The target is a DUF5050 domain-containing protein from Flavobacteriaceae.

Target sequence: MAISDIQEKGSFYYLYDEKGKKISSISNSYGELMGFSSEFFVLQKGSFYYTFDEDSKKINSISTSYGDFKNVSGNSFNLLKGSFIYTFDSNCKKISSRPAR

Starting antibody Fv, numbered sequentially along each chain: VH: QVQLQQSGGGLVQPGGSMKIFCAASGFSFKDFPGDWVRQSPEKGLEWVAEIMNFNKDIETYYAESVKGRFTITRDDSKSRMSLQMNSLRAEDTGIYYCSGKYGRTSYWGQGTTVTVSS VL: DIQLTQTPLSLPVSLGDQASISCRSSQSLLLVNGNNYLHWYLQKPGQSPKLLIYKASNRASGVPDRFSGSGSGTDFTLKISSVEAEDLGVYFCSQNKGTLTFGGGTKLEIK

Predicted structure:
């Protein structure tokens, strides 16, 4: 099932598909929601970004020292560090980089 | 009814070892990260370590000042976490709190005093 | 590390006074999701810290409405509209946008 929306209710994030059916949930104690796509979402807790699949299972993590969170796009996410935007896949493997301007 | 009850602690010589414990009642650690935070007059409140459960994959994180000397562990069947402290130094002296977040509040244990002195 | 600076260090009050405590962060605590990752705790004498305000402005469970938090980015304020005896103690701000750090504390005490 693809993630269409994530809603924070009480102590949990709830993931929904496009028909409004709940796919999974995860305690919001695992971090702040930074963004999501149809296949994964990102939480930040302390010095790490954590990626999770649509079943709320952790895929991987990366240190926030690699940049400030910018956005999720497709099956990747972007961090801003200095004058560059770095793109990572959902396994937190760097795909590319480009100038921020 | 949610409580974190701590045990252990006391006086230890520099270079010594100690283990302190935190037991939860009214909730289960399996759903929540657990933290140790210490307090001293010199440094105030200072994060020490965190332990997270990712669907039975356990991950641990340490402050740089304790990395390699301290080991945080958990036993979710007993709703307990522990902090093993080795190669203790005078600057590790303080009150150690376990903590966790549940719902729209955080819970802290009552504190365990660790004194590292000759 | 992100440093938190609290002012004042000591705040003497009479019961019934309004109190205001400031926390300044060395870096912005505003996340891309719109939340400020700044919290407030009260530590009463001989007790552990207890959460009062999370994400800058939200009262934790069981916290009276005389407590309010405000601010964004680097500057945050905790207000107590009418101080009661049970409010005395040391107030700490904390952040977890980076490694968890705490402010140095503000002691709220009777004049």
């Amino acid at each position: 099932m693809a993630i269409s929306d994530i809603q924070e209710k009480g102590s949990f994030y709830y993931l929904y598909d496009e028909k409004g059916k709940k796919i999974s949930s995860i305690s919001n104690s695992y971090g702040e929601l930074m963004g999501f796509s149809s296949e994964f979402f990102v939480l930040q807790k302390g010095s790490f970004y954590y990626t999770f699949d649509e079943d709320s299972k952790k895929i991987n993590s990366i240190s926030t020292s690699y940049g400030d969170f910018k956005n999720v796009s497709g099956n990747s996410f972007n961090l801003l560090k200095g004058s560059f935007i770095y793109t990572f896949d959902s396994n937190c493997k760097k795909i590319s980089s480009r100038p921020a301007r | 009814q949610v409580q974190l009850q701590q045990s252990g602690g006391g006086l230890v010589q520099p270079g010594g070892s100690m283990k302190i414990f935190c037991a939860a009642s009214g909730f289960s650690f399996k759903d929540f990260p657990g933290d140790w935070v210490r307090q001293s007059p010199e440094k105030g409140l200072e994060w020490v370590a965190e332990i997270m459960n990712f669907n039975k994959d356990i991950e641990t994180y340490y402050a740089e000042s304790v990395k390699g000397r301290f080991t945080i562990t958990r036993d979710d069947s007993k709703s307990r976490m522990s902090l093993q402290m080795n190669s203790l130094r005078a600057e590790d002296t303080g009150i150690y709190y376990c903590s966790g977040k549940y719902g729209r509040t955080s819970y802290w244990g009552q504190g365990t005093t660790v004194t590292v002195s000759s | 590390d992100i440093q938190l600076t609290q002012t004042p260090l000591s705040l003497p009050v009479s019961l019934g006074d309004q109190a205001s405590i400031s926390c300044r962060s060395s870096q912005s605590l505003l996340l891309v999701n719109g939340n400020n990752y700044l919290h407030w705790y009260l530590q009463k004498p001989g007790q552990s810290p207890k959460l009062l305000i999370y994400k800058a402005s939200n009262r934790a469970s069981g916290v009276p409405d005389r407590f309010s938090g405000s601010g964004s980015g680097t500057d945050f304020t905790l207000k107590i509209s009418s101080v009661e005896a049970e409010d005395l103690g040391v107030y700490f701000c904390s952040q977890n946008k980076g490694t968890l750090t705490f402010g140095g504390g503000t002691k709220l005490e009777i004049k």

Structures and changes in binding both come from computer prediction, with nothing measured in the laboratory.

## Trial 1

Problem: The parent, meaning the best design so far, is the starting antibody. What follows from heavy F to L at position 32, heavy F to P at position 54 and light G to N at position 98?

Solution: Predicted affinity falls, and the parent stays. In the parent, heavy F32 (CDR-H1) rests against target S29, heavy F54 (CDR-H2) nestles among target Y30, Y50, F52 and K58, and light G98 (CDR-L3) grazes target G46 and S47. Losing a ring from that aromatic cluster is a plausible cost, but the variant cannot be placed reliably and no substitution is isolated.

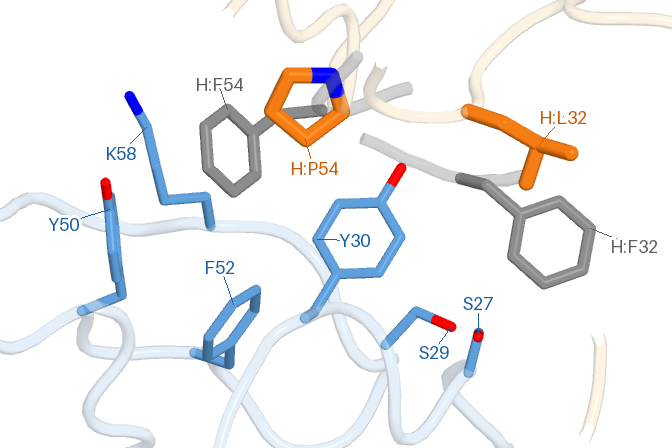
Heavy F to P at position 54 and F to L at position 32 near target S29, Y30, Y50 and F52, with the variant laid onto the parent's pose, old side chains gray, new ones orange and target residues blue. In every panel, a dashed line is a polar contact in that particular model; only those that persist from model to model count as bonds in the text.

## Trial 2

Problem: What does heavy F to H at position 54 do alone?

Solution: It is predicted to be harmful and is dropped. Histidine keeps a ring, but one smaller and more polar than phenylalanine's. The variant's placement is uncertain, so we can only infer that target Y30, Y50 and F52 prefer a larger, more hydrophobic partner.

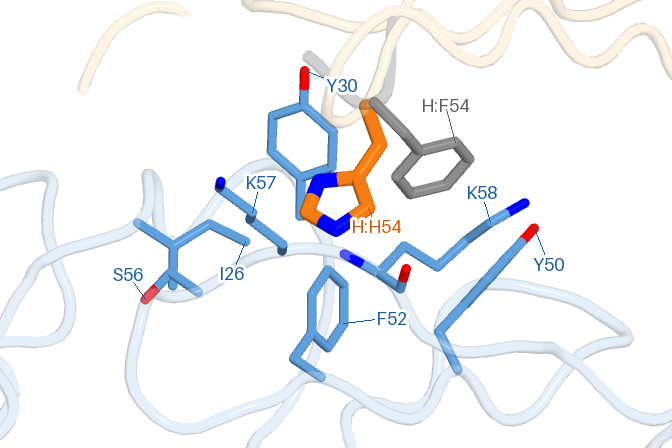
Heavy F to H at position 54 near target Y30, Y50, F52 and K58, with the variant laid onto the parent's pose.

## Trial 3

Problem: How does the light chain take L to V at position 31, V to Y at position 32 and K to S at position 97?

Solution: Predicted affinity is lower, so none is kept. In the parent's CDR-L1, light L31 lies against target E32 and M34, and light V32 against target F69. Light K97 makes a backbone hydrogen bond to target Q44. Shrinking one hydrophobic side chain while enlarging its neighbor may spoil the fit, though no dependable pose emerges to show this.

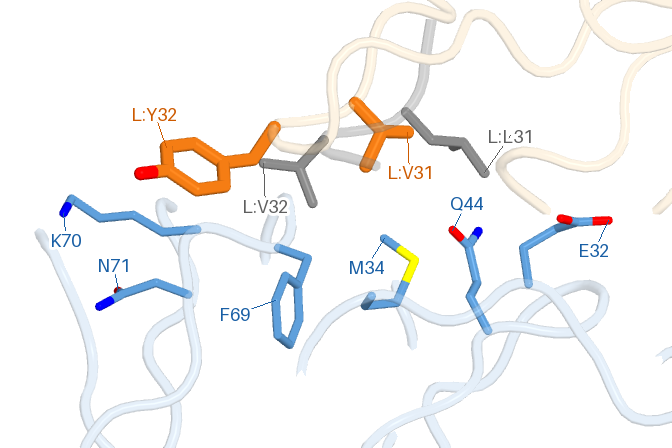
Light V to Y at position 32 and L to V at position 31, near target E32, M34 and F69.

## Trial 4

Problem: What is the effect of light T to P at position 99, in CDR-L3?

Solution: Predicted affinity rises, and this becomes the parent. Light T99 hydrogen bonds to target S47 through both backbone and side chain, whereas proline only brushes target G46 and S47. Heavy P33 and M52 also lose their packing against target K45. These contacts do not explain the gain, although a change in the loop's preferred shape might.

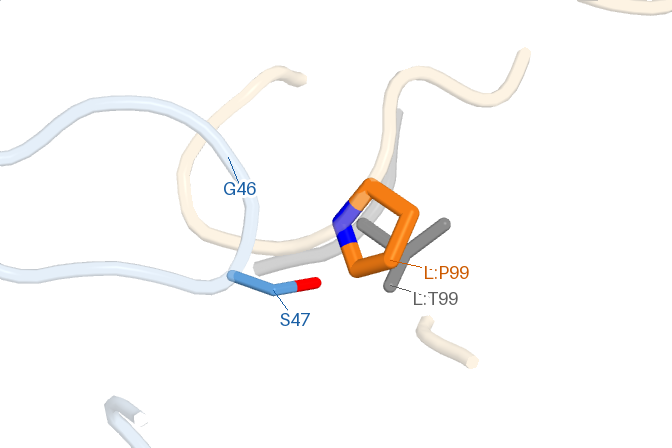
Light T to P at position 99, beside target G46 and S47.

## Trial 5

Problem: What happens with heavy E to D at position 59 and light G to P at position 98?

Solution: Predicted affinity falls sharply, and both are discarded. Heavy E59 forms a salt bridge with target K58 in the parent, and the shorter aspartate may not reach. At light 98, beside target G46 and S47, proline restricts a backbone that glycine leaves flexible. Either could matter, and the variant's pose is too uncertain to say.

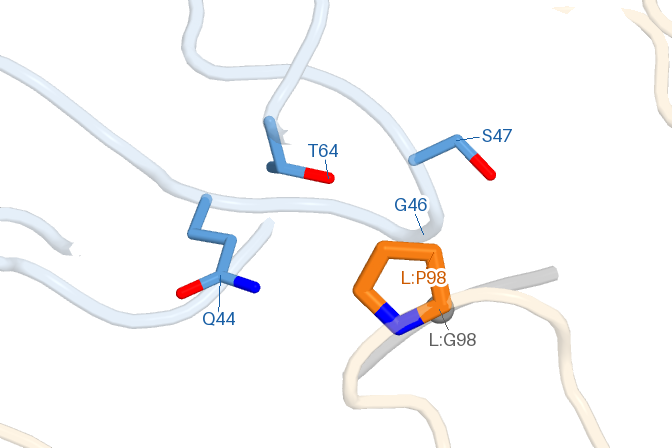
Light G to P at position 98, near target Q44, G46 and S47.

## Trial 6

Problem: How does heavy K to Q at position 101 fare together with light Y to M at position 37?

Solution: Predicted affinity is much higher, and both enter the parent. In CDR-H3, heavy K101 skims target S29, while glutamine skims target K45 too. Removing a positive charge near that lysine may ease repulsion. Light M37 lies against target E32, as the tyrosine did. Heavy M52 regains its packing with target K45, while light N96 loses a backbone hydrogen bond to target G46. Neither substitution can be credited alone.

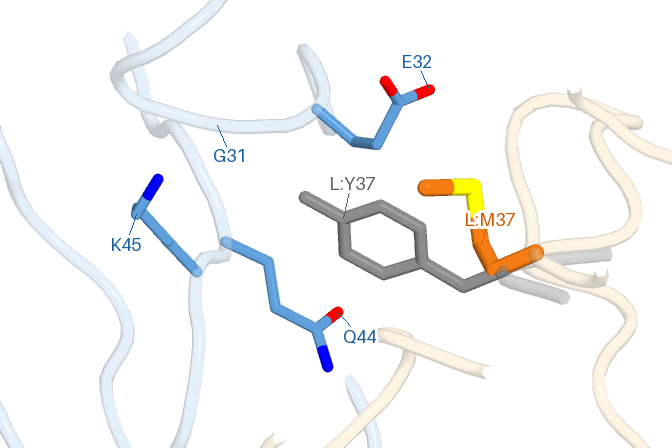
Light Y to M at position 37, near target E32, Q44 and K45.

## Trial 7

Problem: What comes of heavy R to V at position 104 with light M to R at position 37?

Solution: The pair is predicted to be very harmful and is set aside. In the parent, heavy R104 lightly touches target E8, G10 and N28, and light M37 sits against target E32. Arginine beside a glutamate looks attractive, but target K45 and light K55, which already pairs with target E32, may disfavor more positive charge. With no trustworthy pose, the cause stays open.

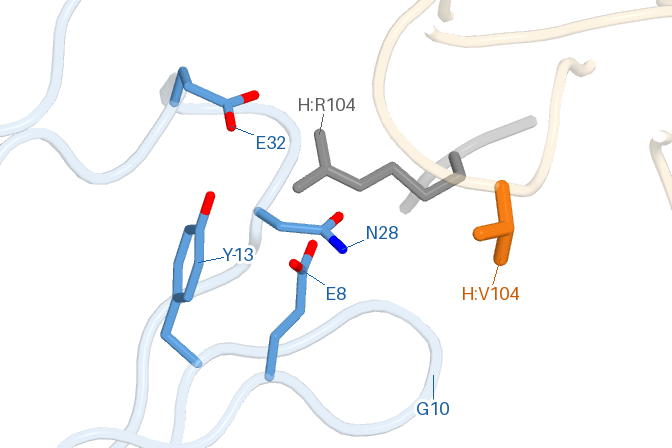
Heavy R to V at position 104, near target E8, G10 and N28.

## Trial 8

Problem: What results from heavy F to G at position 54, light G to Q at position 98 and light P to V at position 99?

Solution: Predicted affinity falls, leaving the parent in place. Glycine at heavy 54 gives up the packing with target Y30, Y50, F52 and K58. Light Q98 only grazes target G46 and S47, and light V99 trades proline's packing on target S47 for a backbone hydrogen bond. The missing ring is a likely contributor, in keeping with trial 2.

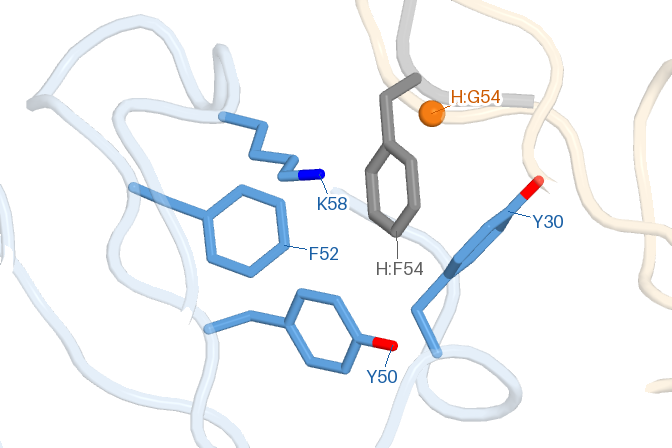
Heavy F to G at position 54, near target Y30, Y50, F52 and K58.

## Trial 9

Problem: Where does heavy D to Y at position 31 lead when combined with light G to P at position 98?

Solution: Predicted affinity is far lower, and neither is retained. Heavy 31 goes from a faint contact with target Y30 to a backbone hydrogen bond, and light P98 presses against target G46 and S47. These closer contacts do not account for the loss. The proline also appears in trial 5, which suggests, without proving, that this loop needs glycine's flexibility.

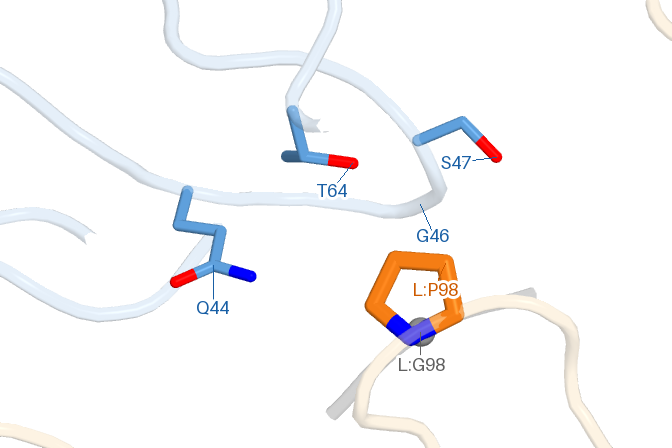
Light G to P at position 98, beside target G46 and S47.

## Trial 10

Problem: What do heavy D to K at position 31, N to D at position 55 and R to H at position 104 do together?

Solution: They are predicted to be helpful and are carried forward. Heavy K31 gains a backbone hydrogen bond to target Y30, though tyrosine does the same in trial 9. Heavy D55 stays at the fringe of target K57, where its negative charge may help. Heavy H104 keeps the arginine's light contacts with target E8, G10 and N28. Their separate contributions are unknown.

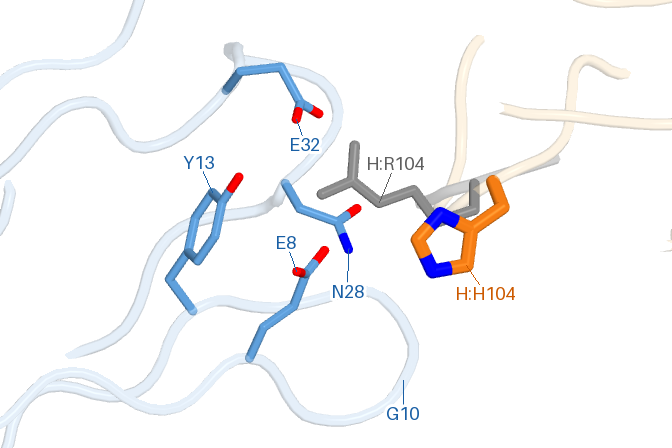
Heavy R to H at position 104, near target E8, G10 and N28.

## Trial 11

Problem: How does the design respond to heavy N to R at position 53?

Solution: Predicted affinity is about the same, so the parent stands. Both residues hydrogen bond to target Y30 through their backbone, which may explain the tolerance. Elsewhere, heavy G103 gains a backbone hydrogen bond to target S11, while heavy K31 and Q101 lose hydrogen bonds to target Y30 and K45, and heavy F32 loses its packing with target F12.

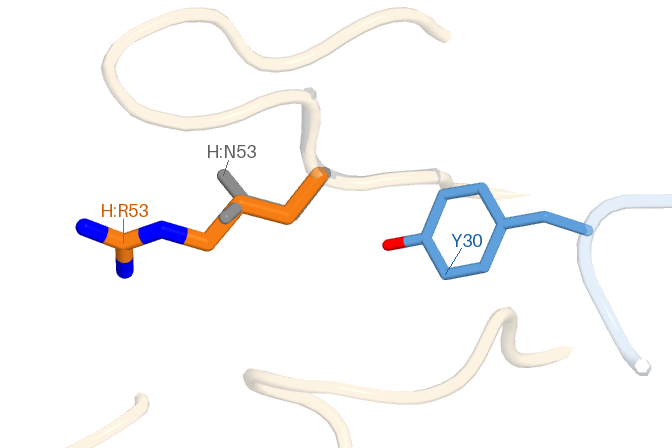
Heavy N to R at position 53, beside target Y30.

## Trial 12

Problem: What follows from heavy P to M at position 33 and light K to D at position 97?

Solution: Predicted affinity falls steeply, and both are rejected. The antibody adopts a different pose. Heavy P33 lies against target S29 and Y30, but methionine meets target S65, Y66 and K81. Light 97 exchanges its backbone hydrogen bond to target Q44 for salt bridges with target K70 and R101. The added bulk, the reversed charge or both may unsettle the original fit.

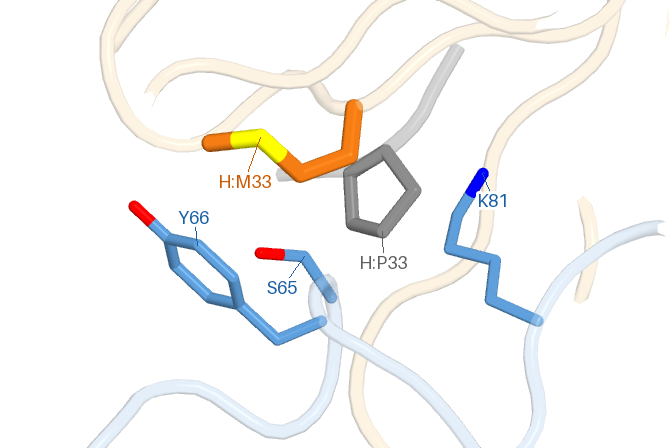
Heavy P to M at position 33 near target S65, Y66 and K81, with the parent laid onto the variant's pose.

## Trial 13

Problem: What is the effect of heavy Y to D at position 102 with light L to M at position 31?

Solution: Predicted affinity is lower, and the parent remains. Heavy D102 hydrogen bonds to target S11, where tyrosine offered packing. Light M31 keeps leucine's contacts with target E32 and M34 and also reaches target Q44. Heavy Q101 loses its hydrogen bond to target K45. That loss and the missing ring may outweigh the new contacts, but the substitutions are not tested separately.

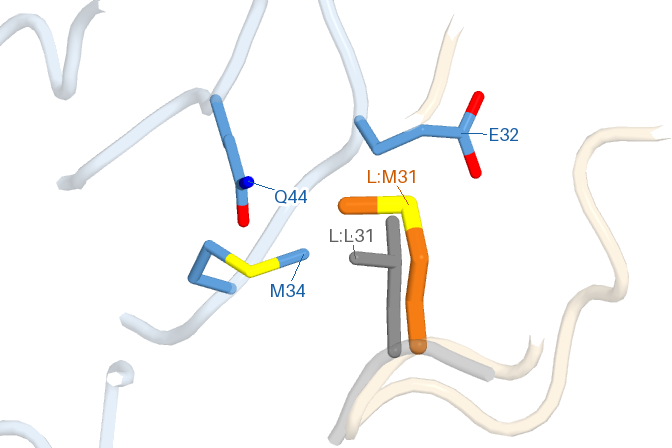
Light L to M at position 31, near target E32, M34 and Q44.

## Trial 14

Problem: What does heavy K to R at position 30, in CDR-H1, do?

Solution: It is predicted to be harmless but brings no gain and is not adopted. The charge is unchanged, and neither side chain makes lasting contact with the target.

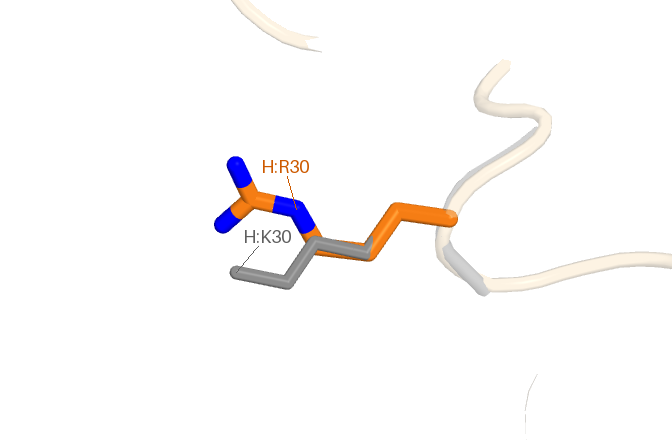
Heavy K to R at position 30, with no target residue close enough to draw.

## Trial 15

Problem: How does heavy N to R at position 53 fare alongside heavy T to N at position 105?

Solution: Predicted affinity holds roughly level, and the parent is kept. Heavy 105 stays out of regular contact, and heavy R53 preserves the backbone hydrogen bond to target Y30. The shifts of trial 11 recur, with heavy Q101 now also resting against target S29. The added substitution seems to matter little.

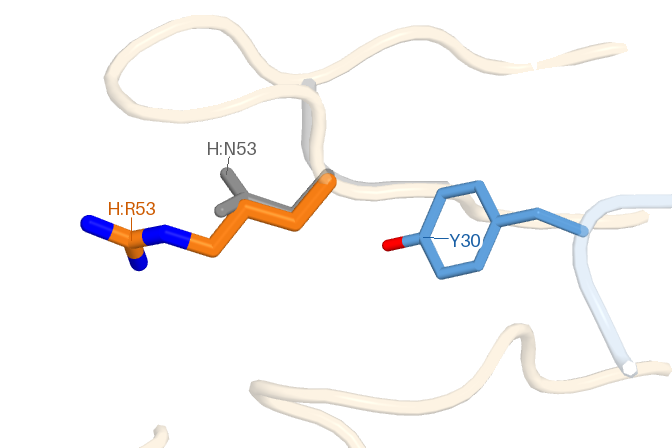
Heavy N to R at position 53, next to target Y30.

## Trial 16

Problem: What happens with heavy K to D at position 56, in CDR-H2?

Solution: Predicted affinity hardly moves, so the lysine stays. Neither residue engages the target consistently, which is probably why even a charge reversal is tolerated.

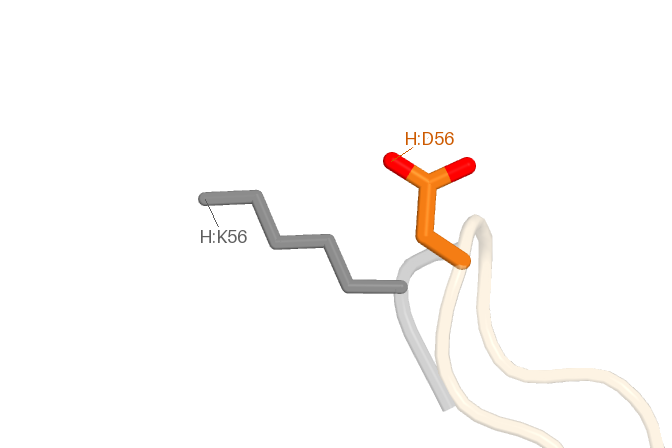
Heavy K to D at position 56, with no target residue near enough to show.

## Trial 17

Problem: What comes of light P to Y at position 99?

Solution: The substitution is predicted to be neutral and is not taken up. Both residues only brush target G46 and S47. The position appears to have room for a large side chain, and proline's rigidity seems inessential in this parent.

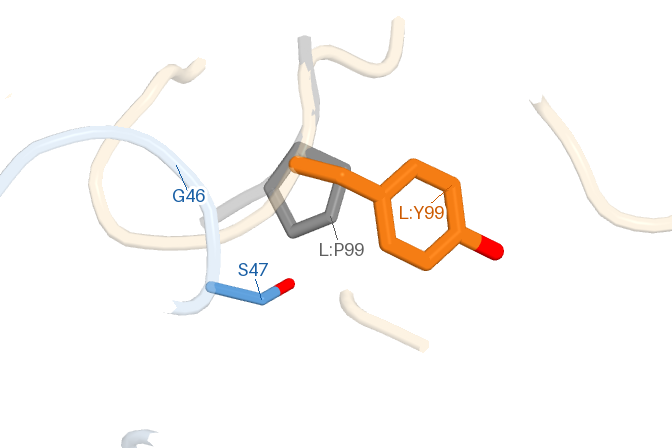
Light P to Y at position 99, beside target G46 and S47.

## What the target wants

The best design is the one from trial 10. Its heavy chain carries D to K at position 31, N to D at position 55, K to Q at position 101 and R to H at position 104. Its light chain carries Y to M at position 37 and T to P at position 99. Predicted affinity is much higher than at the start, with moderate confidence in the modelled interface.

Its sequence: VH: QVQLQQSGGGLVQPGGSMKIFCAASGFSFKKFPGDWVRQSPEKGLEWVAEIMNFDKDIETYYAESVKGRFTITRDDSKSRMSLQMNSLRAEDTGIYYCSGQYGHTSYWGQGTTVTVSS VL: DIQLTQTPLSLPVSLGDQASISCRSSQSLLLVNGNNMLHWYLQKPGQSPKLLIYKASNRASGVPDRFSGSGSGTDFTLKISSVEAEDLGVYFCSQNKGPLTFGGGTKLEIK

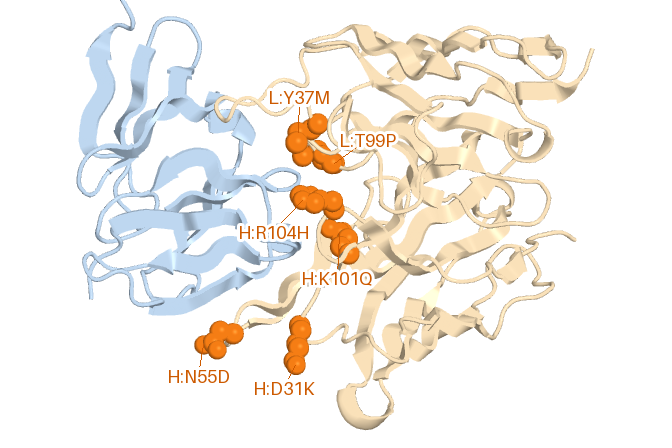
The whole final complex, with the target pale blue, the binder pale orange and side chains that differ from the start as orange spheres.

The predictions favor a hydrophobic aromatic ring at heavy 54, set among target Y30, Y50, F52 and K58. Around it, heavy P33 and M52 lie against target Y30, which also hydrogen bonds to the backbone of heavy 31 and 53. Heavy F32 meets target F12 and S27, heavy Y61 meets target F48 and Y50, and heavy Y102 meets target S11.

The favored design answers target K45 with acidic heavy E50 and neutral, polar heavy Q101, and target K58 with heavy E59. Target E32 pairs with light K55, hydrogen bonds with light N33 and N35, and lies against light M37. Hydrophobic light L31 and V32 cover target M34 and F69. Many of these positions are never varied alone, so their roles rest on the modelled contacts.

The predictions argue most directly against replacing heavy F54. Less certainly, because these come in combinations, they disfavor replacing light G98, especially with proline, putting arginine at light 37, enlarging heavy P33 or making light 97 acidic. Heavy 30, 53, 56 and 105 and light 99 tolerate the substitutions tried in the last parent. Throughout, an added hydrogen bond or salt bridge is no guarantee of higher predicted affinity.